# Nanobody mutations against bacterial ribosomal protein bL21

The binder, a nanobody of 113 residues, covered a surface of the bacterial large ribosomal subunit protein bL21 made mostly of β-strands, where exposed hydrophobic side chains lay among charged ones. All structures and binding outcomes here were computed by a structure prediction model, and none was measured.

Target sequence: MSYAIIETGGKQYRVEVGRFYDVELLEAEPDSKLTIDKVLFANLDGDISIGQPIVDNASVEVTVLRHLKAKKVIVYKMRPKKKTRRKNGHRQPLSRIMVEAINLSGKAA

Starting nanobody: QVQLQESGGGLVQPGGSLRLSCAASGTIANIDSLGWYRQAPGKERELVASIYKDGEPYYAESVEGRFTISRDNVKNTLYLQMNSLKPEDTAMYYCRDYDSNSWGQGTQVTVSS

Predicted structure:
């Protein structure tokens, strides 16, 4: 079993090749390829690499499929001296990525 | 290990349709993810569409609404229905088994007026 833990947008994701994930918004255009260098952990068929804090010579190649918003979350705000109740539909901007490969020192998964 | 063979490519005019097939030498029912990629001359191979074992499809934005990926676990075949074809879709099309990182030999699609 091969997977990696990557960091992007201040969040961490456990990723496997051939799966898609919704991550914090990336600045790349849809259909573009990116390499994520912030790899915290990698397991390539039992070859474990642990970052301190980053695994050197590790990267995850992804294709950005599209940008989207997370499902709407209703947030109520109450203020003590001004009654302001608003239904704020907050949808976190995200990027959907397909994990193409996990690379470690020239090995790929 | 599953062997993959693409077919169904050809020459079509803009606005035309083709249906690509990827026949597997063994069962695909246990394969989690299958996909279609394409490579135009002078470009890197790029993802076109993928489909998970539960039938959930994913498409590159450039083909969304025009292409449909499907899998037939009885016939052990992956399909790509391509509609409203454009010259930009001209490429060699490959199927991929993500679980074993296996690729087919490819089938050429050419869209020209």
């Amino acid at each position: 079993m091969s997977y990696a833990i990557i960091e992007t947008g201040g969040k961490q994701y456990r990723v496997e090749v051939g799966r898609f994930y919704d991550v914090e918004l990336l600045e790349a255009e849809p259909d573009s390829k990116l390499t994520i260098d912030k790899v915290l952990f990698a397991n390539l068929d039992g070859d474990i690499s642990i970052g301190q804090p980053i695994v050197d010579n590790a990267s995850v190649e992804v294709t950005v499929l599209r940008h989207l918003k997370a499902k709407k979350v209703i947030v109520y705000k109450m203020r003590p001296k001004k009654k302001t109740r608003r239904k704020n539909g907050h949808r976190q901007p995200l990027s959907r990525i397909m994990v193409e490969a996990i690379n470690l020192s020239g090995k790929a998964a | 290990q599953v062997q993959l063979q693409e077919s169904g490519g050809g020459l079509v005019q803009p606005g035309g349709s083709l249906r690509l097939s990827c026949a597997a030498s063994g069962t695909i029912a246990n394969i989690d993810s299958l996909g279609w990629y394409r490579q135009a001359p002078g470009k890197e191979r790029e993802l076109v569409a993928s489909i998970y074992k539960d039938g959930e499809p994913y498409y590159a934005e450039s083909v969304e609404g025009r292409f449909t990926i499907s899998r037939d676990n009885v016939k052990n075949t992956l399909y790509l229905q391509m509609n409203s074809l454009k010259p930009e879709d001209t490429a060699m099309y490959y199927c991929r088994d993500y679980d074993s990182n296996s690729w087919g030999q490819g089938t050429q699609v050419t869209v020209s007026s």

Residues are numbered sequentially along each chain, not by an antibody scheme, and mutations always refer to the binder. The target's hydrophobic residues at the site included V17, F20, L65 and M98, with R19, K33, R66, R96 and E100 around them. Both chains started with an arginine at position 96. Each variant was made from, and compared with, the best design so far.

## 1. E56V, Y58K and Y98F

In CDR2, E56 lay against target F20, and Y58 against target F20, L65 and R96. In CDR3, Y98 touched target V17, G18 and M98. The variant ranked lower and was dropped. The model could not place it reliably on the target. A lysine facing hydrophobic residues and an arginine may have been unfavorable, but the three mutations could not be judged separately.

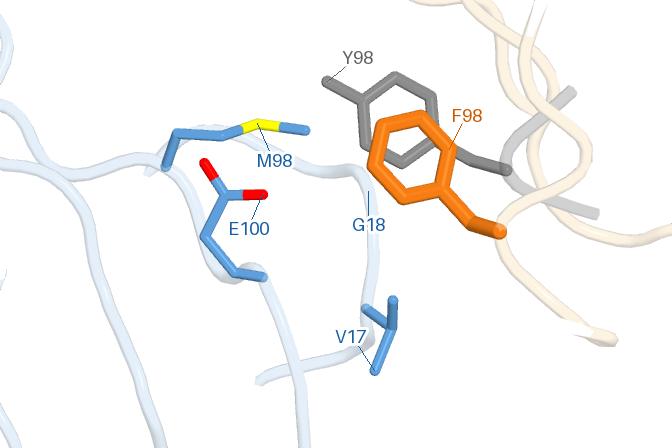
Y98F near target V17, G18, M98 and E100, with the old side chain gray, the new one orange and target residues blue. The close-ups each come from a single predicted structure, whose polar contacts are dashed; the text goes by what most predictions agree on, which may be fewer bonds.

## 2. Y58R and Y98D

The same two tyrosines, one over target F20 and L65 and the other by target V17 and M98, became charged residues. Predicted binding was weaker, and the starting design stayed. The binder's position was again uncertain. Charges are costly to bury against nonpolar surfaces, so either mutation could have been responsible.

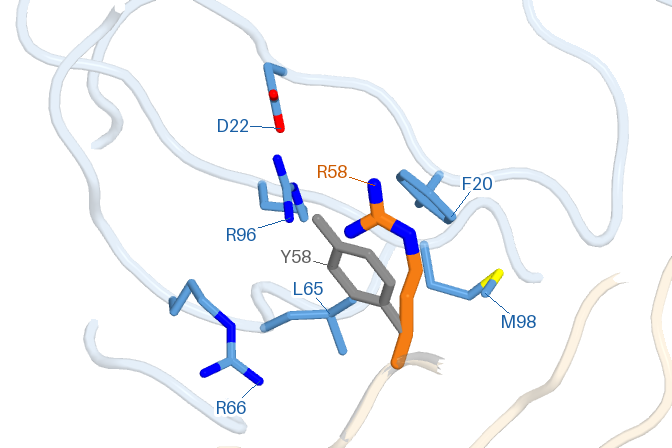
Y58R, laid onto the earlier design's pose, with target F20, D22, L65, R66, R96 and M98.

## 3. Y58L

Y58, resting on target F20, L65 and R96, was changed alone. The variant ranked far higher and became the best design so far. Leucine kept those neighbors and also reached target M98. A compact, nonpolar side chain probably fitted this hydrophobic patch better than a long ring with a hydroxyl.

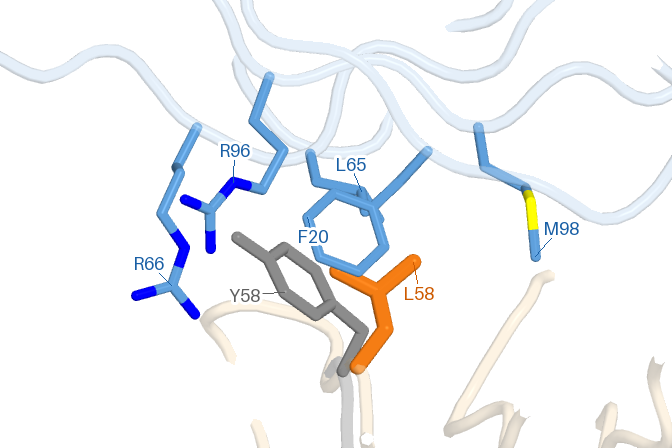
Y58L with target F20, L65, R66, R96 and M98.

## 4. Y59W

Y59 in CDR2 hydrogen-bonded to target R66 through its backbone. Tryptophan was predicted to be harmless but no improvement, and it was not kept. The bond persisted, as might be expected of one that did not use the side chain.

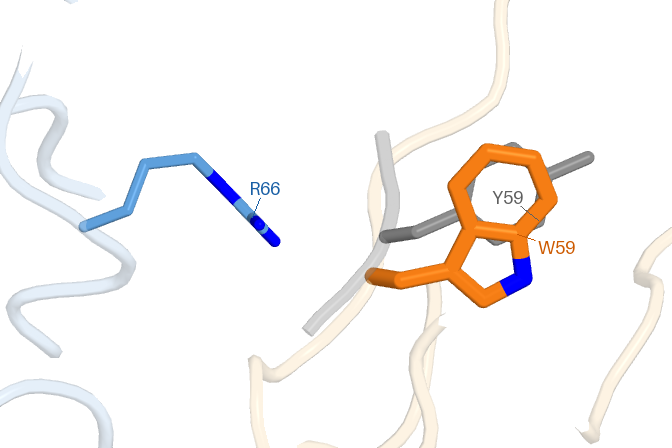
Y59W with target R66.

## 5. Y59N

The same tyrosine, with its backbone bond to target R66, became a small polar residue. By the model, this variant was more likely to bind, and Y59N was carried forward. The bond remained, and binder Y98 regained a contact with target V17. Asparagine added no contact of its own, so any benefit was probably indirect.

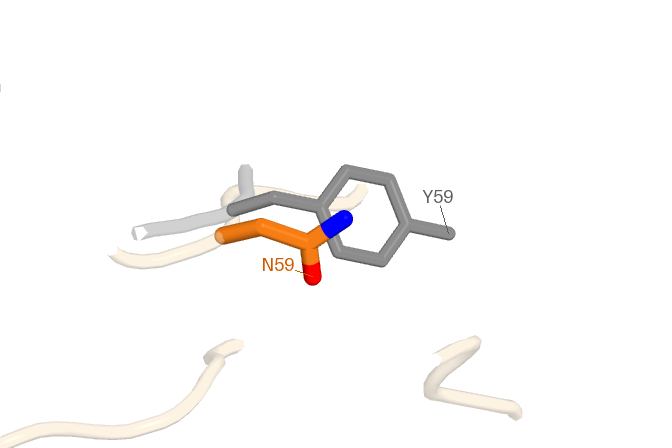
Y59N, with no target residue close enough to be drawn.

## 6. L58I and R96H

L58 sat on target F20, L65 and M98. Binder R96, in CDR3, formed a salt bridge with target E100 and a hydrogen bond to its backbone. The pair was predicted to be very harmful and was discarded. No dependable binding arrangement emerged. Histidine lacks arginine's reach and is mostly neutral, while isoleucine branches closer to the backbone than leucine, and either difference could have mattered.

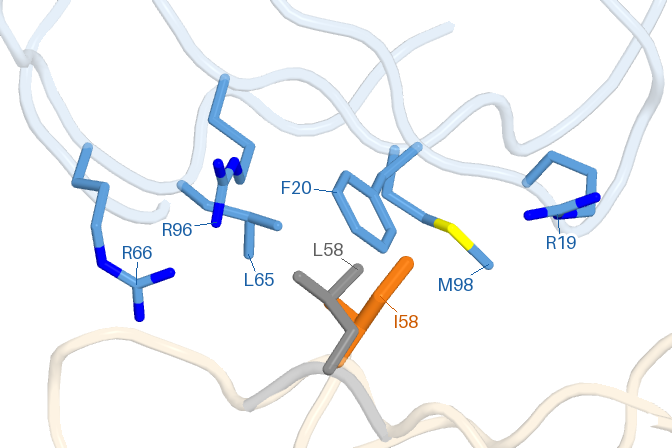
L58I, laid onto the earlier design's pose, with target R19, F20, L65, R66, R96 and M98.

## 7. S50N

S50 in CDR2 only grazed target M98. With asparagine there, the design ranked lower, so the mutation was set aside. N50 pressed against M98, binder D32 formed a salt bridge with target R19, and binder Y52 gained contacts with target F20 and the G18 backbone. These added contacts did not explain the drop.

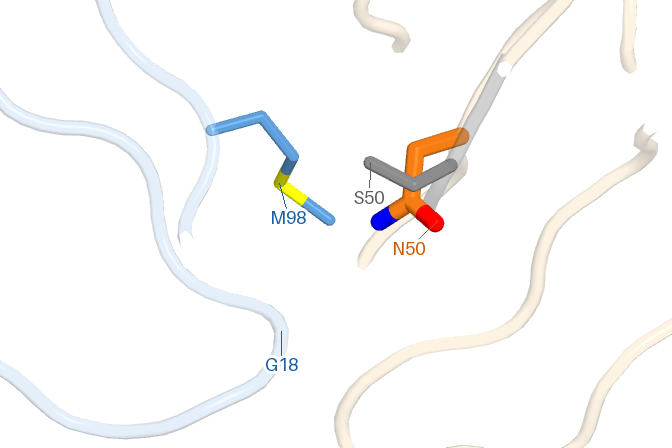
S50N with target G18 and M98.

## 8. Y52T and R96Q

Y52 in CDR2 leaned on target R19, while binder R96 held target E100. Predicted binding became much weaker, and neither mutation was kept. The model found no convincing placement. Glutamine removed the charge facing E100, and threonine may have been too short to reach R19, but their effects were not separated.

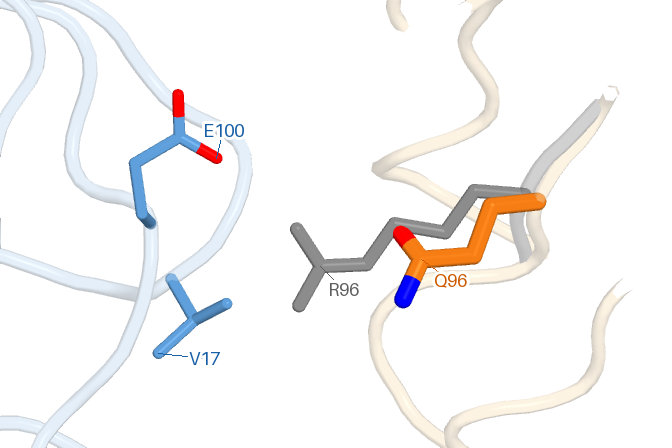
R96Q, laid onto the earlier design's pose, with target V17 and E100.

## 9. Y52Q and P57A

Y52 touched target R19, whereas P57 had no lasting contact with the target. The ranking hardly moved, leaving the best design so far in place. Q52 hydrogen-bonded to R19, binder D32 formed a salt bridge with the same arginine, and A57 stayed out of contact. The polar interactions may simply have made up for the lost ring.

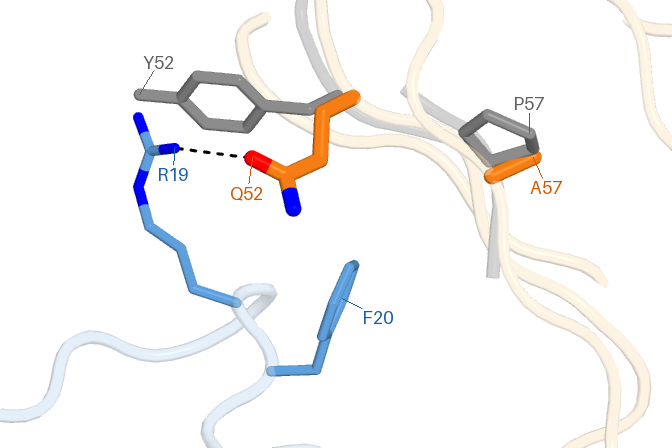
Y52Q and P57A with target R19 and F20.

## 10. S33T

S33 in CDR1 lay against target G18 and hydrogen-bonded to its backbone. Threonine was predicted to be harmful and was not adopted. It kept the bond but lost the close packing. Binder Y52 moved from target R19 to F20 and binder D32 paired with R19, while binder E56 lost target F20 and binder L58 lost target M98. Glycine allows a very close approach, and the extra methyl group probably disturbed that fit.

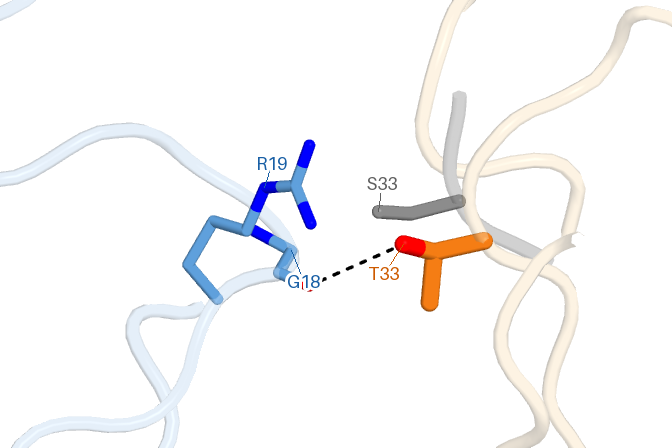
S33T with target G18 and R19.

## 11. S33D

The serine bonded to the backbone of target G18 was next replaced by aspartate. The variant was far less likely to bind, by the model, and serine stayed. Its position on the target could not be resolved. Like threonine, aspartate is larger than serine, and it probably also brought an unwelcome charge close to the target's backbone.

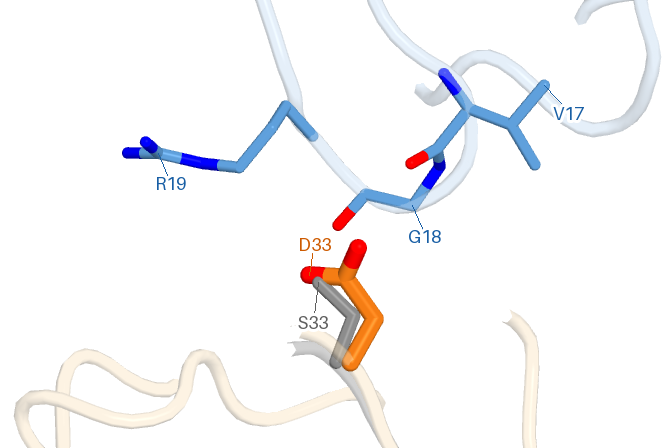
S33D, laid onto the earlier design's pose, with target V17, G18 and R19.

## 12. D32N, S50N and Y52Q

D32 in CDR1 had no stable contact, S50 brushed target M98, and Y52 rested on target R19. The combination ranked higher, and all three mutations were carried forward. Q52 hydrogen-bonded to target R19 and the G18 backbone and lay against F20. N50 settled on target M98, which binder L58 and Y98 no longer touched, and N32 just reached R19.

S50N had ranked lower alone, and Y52Q had made no difference alongside P57A. The two amides may have fitted better together, or D32N may have contributed.

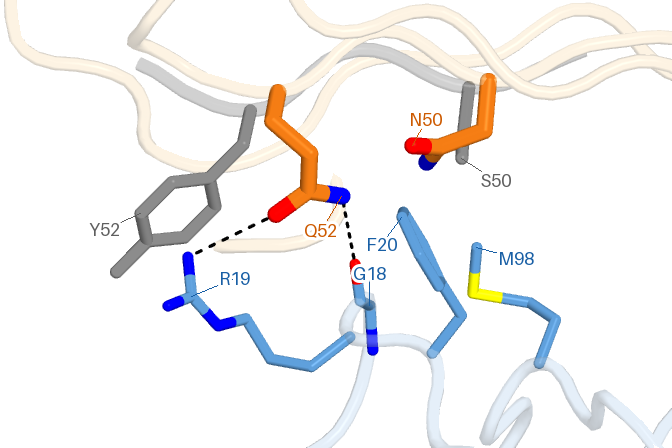
Y52Q and S50N with target G18, R19, F20 and M98.

## 13. E56Q

E56 lay against target F20. Swapping its acid for an amide left predicted binding about the same, so glutamate was retained. Q56 touched F20 as before, suggesting that this contact did not depend on the charge.

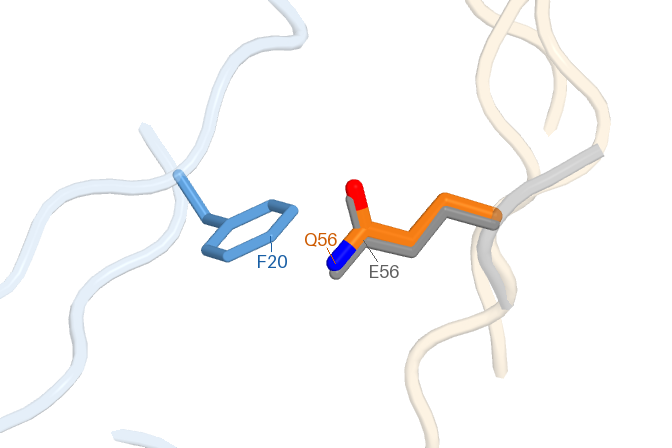
E56Q with target F20.

## 14. Q52N and R96K

Q52 contacted target G18, R19 and F20, and binder R96 bonded to both the side chain and backbone of target E100. This variant ranked far lower and was dropped. N52 had no consistent contact, and K96 scarcely reached E100. Binder E56 lost target F20, although binder L58 and Y98 regained target M98. Both replacements were chemically similar but shorter, so reach probably mattered at one or both positions.

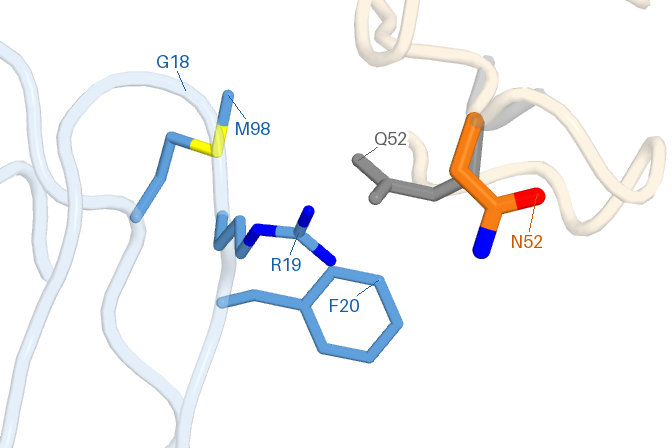
Q52N with target G18, R19, F20 and M98.

## 15. Y98V

Binder Y98 at this point rested only on target G18. Valine weakened predicted binding, and the tyrosine was kept. V98 still touched G18, so the contacts offered no clear explanation. A flat ring may cover the exposed backbone at a glycine better than a small branched side chain.

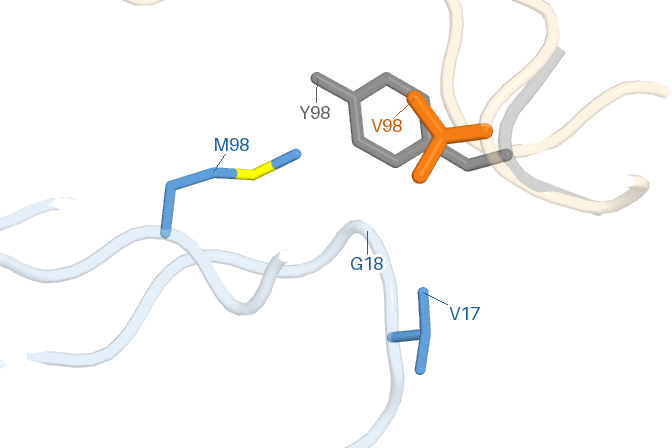
Y98V with target V17, G18 and M98.

## 16. R96M and Y98H

Binder R96 was bonded to target E100, and Y98 lay on target G18. The model rated the variant less likely to bind, and it went no further. The methionine made no sustained contact, although H98 touched target G18 and M98 and binder L58 reached target R96. Losing the bonds to E100 was a plausible cause, but the histidine may have shared in it.

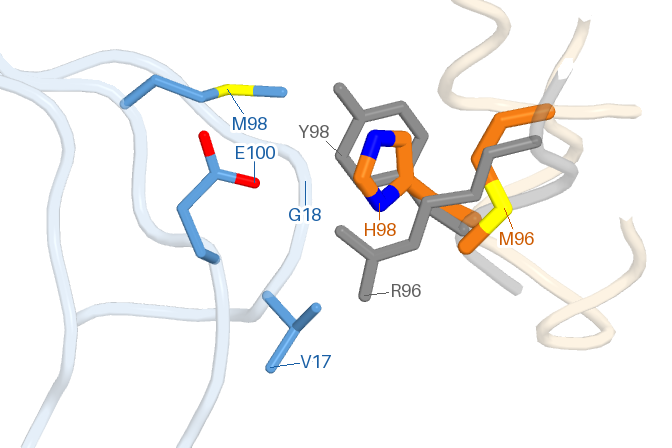
Y98H and R96M with target V17, G18, M98 and E100.

## 17. E56Y and Y98F

E56 touched target F20, and Y98 touched target G18. Predicted binding was stronger, making this the best design so far. Y56 stayed against F20 and added a hydrogen bond to target R96, while F98 covered target V17 as well as G18. Binder R96 lost its salt bridge with target E100 but kept the backbone bond. Both new rings plausibly suited their nonpolar neighbors, though neither mutation was tested alone.

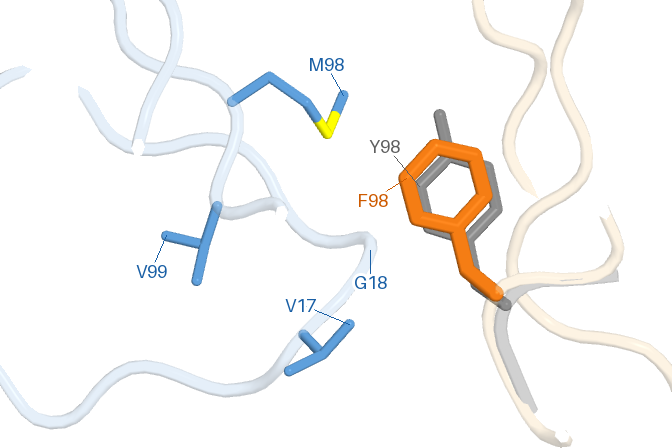
Y98F with target V17, G18, M98 and V99.

## 18. N50S, Y56F and F98Y

N50 lay on target M98, Y56 contacted target F20 and R96, and F98 covered target V17 and G18. The changes were predicted to be harmful, and none was kept. S50 was left at the edge of target M98, and F56, lacking a hydroxyl, lost the bond to target R96. These losses may have outweighed Y98 reaching target M98 and the return of the salt bridge between binder R96 and target E100.

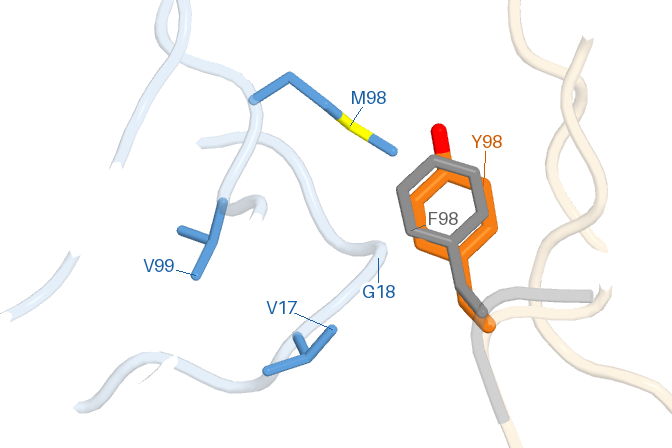
F98Y with target V17, G18, M98 and V99.

## The best design

Variant 17 was the best overall. It carried D32N, S50N, Y52Q, E56Y, Y58L, Y59N and Y98F, ranked far higher than the start, and had a confidently predicted interface.

Final sequence: QVQLQESGGGLVQPGGSLRLSCAASGTIANINSLGWYRQAPGKERELVANIQKDGYPLNAESVEGRFTISRDNVKNTLYLQMNSLKPEDTAMYYCRDFDSNSWGQGTQVTVSS

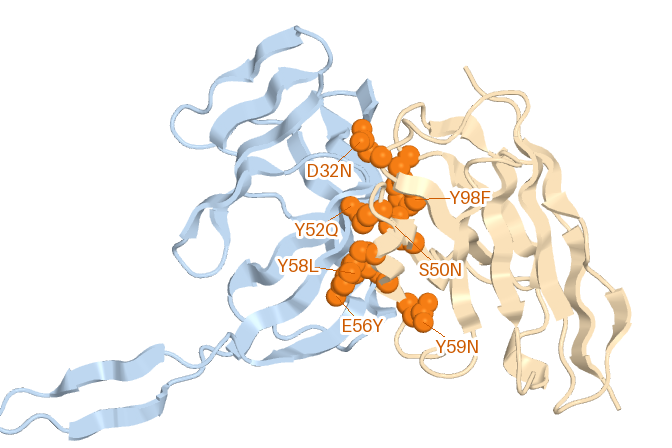
The final complex, with the target pale blue, the binder pale orange and side chains that differ from the start as orange spheres.

## What the target wants from a binder

The predictions favored nonpolar cover for target F20 and L65, with leucine at binder position 58 giving the largest gain from a single mutation. Around target G18 they favored a small serine at binder position 33 and an aromatic ring at 98. The best design also had glutamine at 52 reaching the G18 backbone, asparagine at 50 on target M98, and tyrosine at 56 touching target F20 and R96, all introduced in combinations. Binder position 59 bonded to target R66 through its backbone and ranked highest as asparagine.

Arginine was favored at binder position 96, facing target E100. Every variant replacing it ranked lower, though each carried another mutation, and the best design kept its backbone bond without the salt bridge.

The binder's framework supplied the rest of the interface: Y37 met target E100, E44 and R45 met K33, L47 met T63 and M98, E61 and S62 met the P30–D31 region, and E64 met R66. These positions were never varied.

The predictions argued against threonine or aspartate at binder position 33 and valine at 98. With less certainty, they also argued against charges at 58 or 98 and side chains too short to reach the target from 52 or 96. Added contacts did not always mean a higher rank, so the favored residues are best taken together.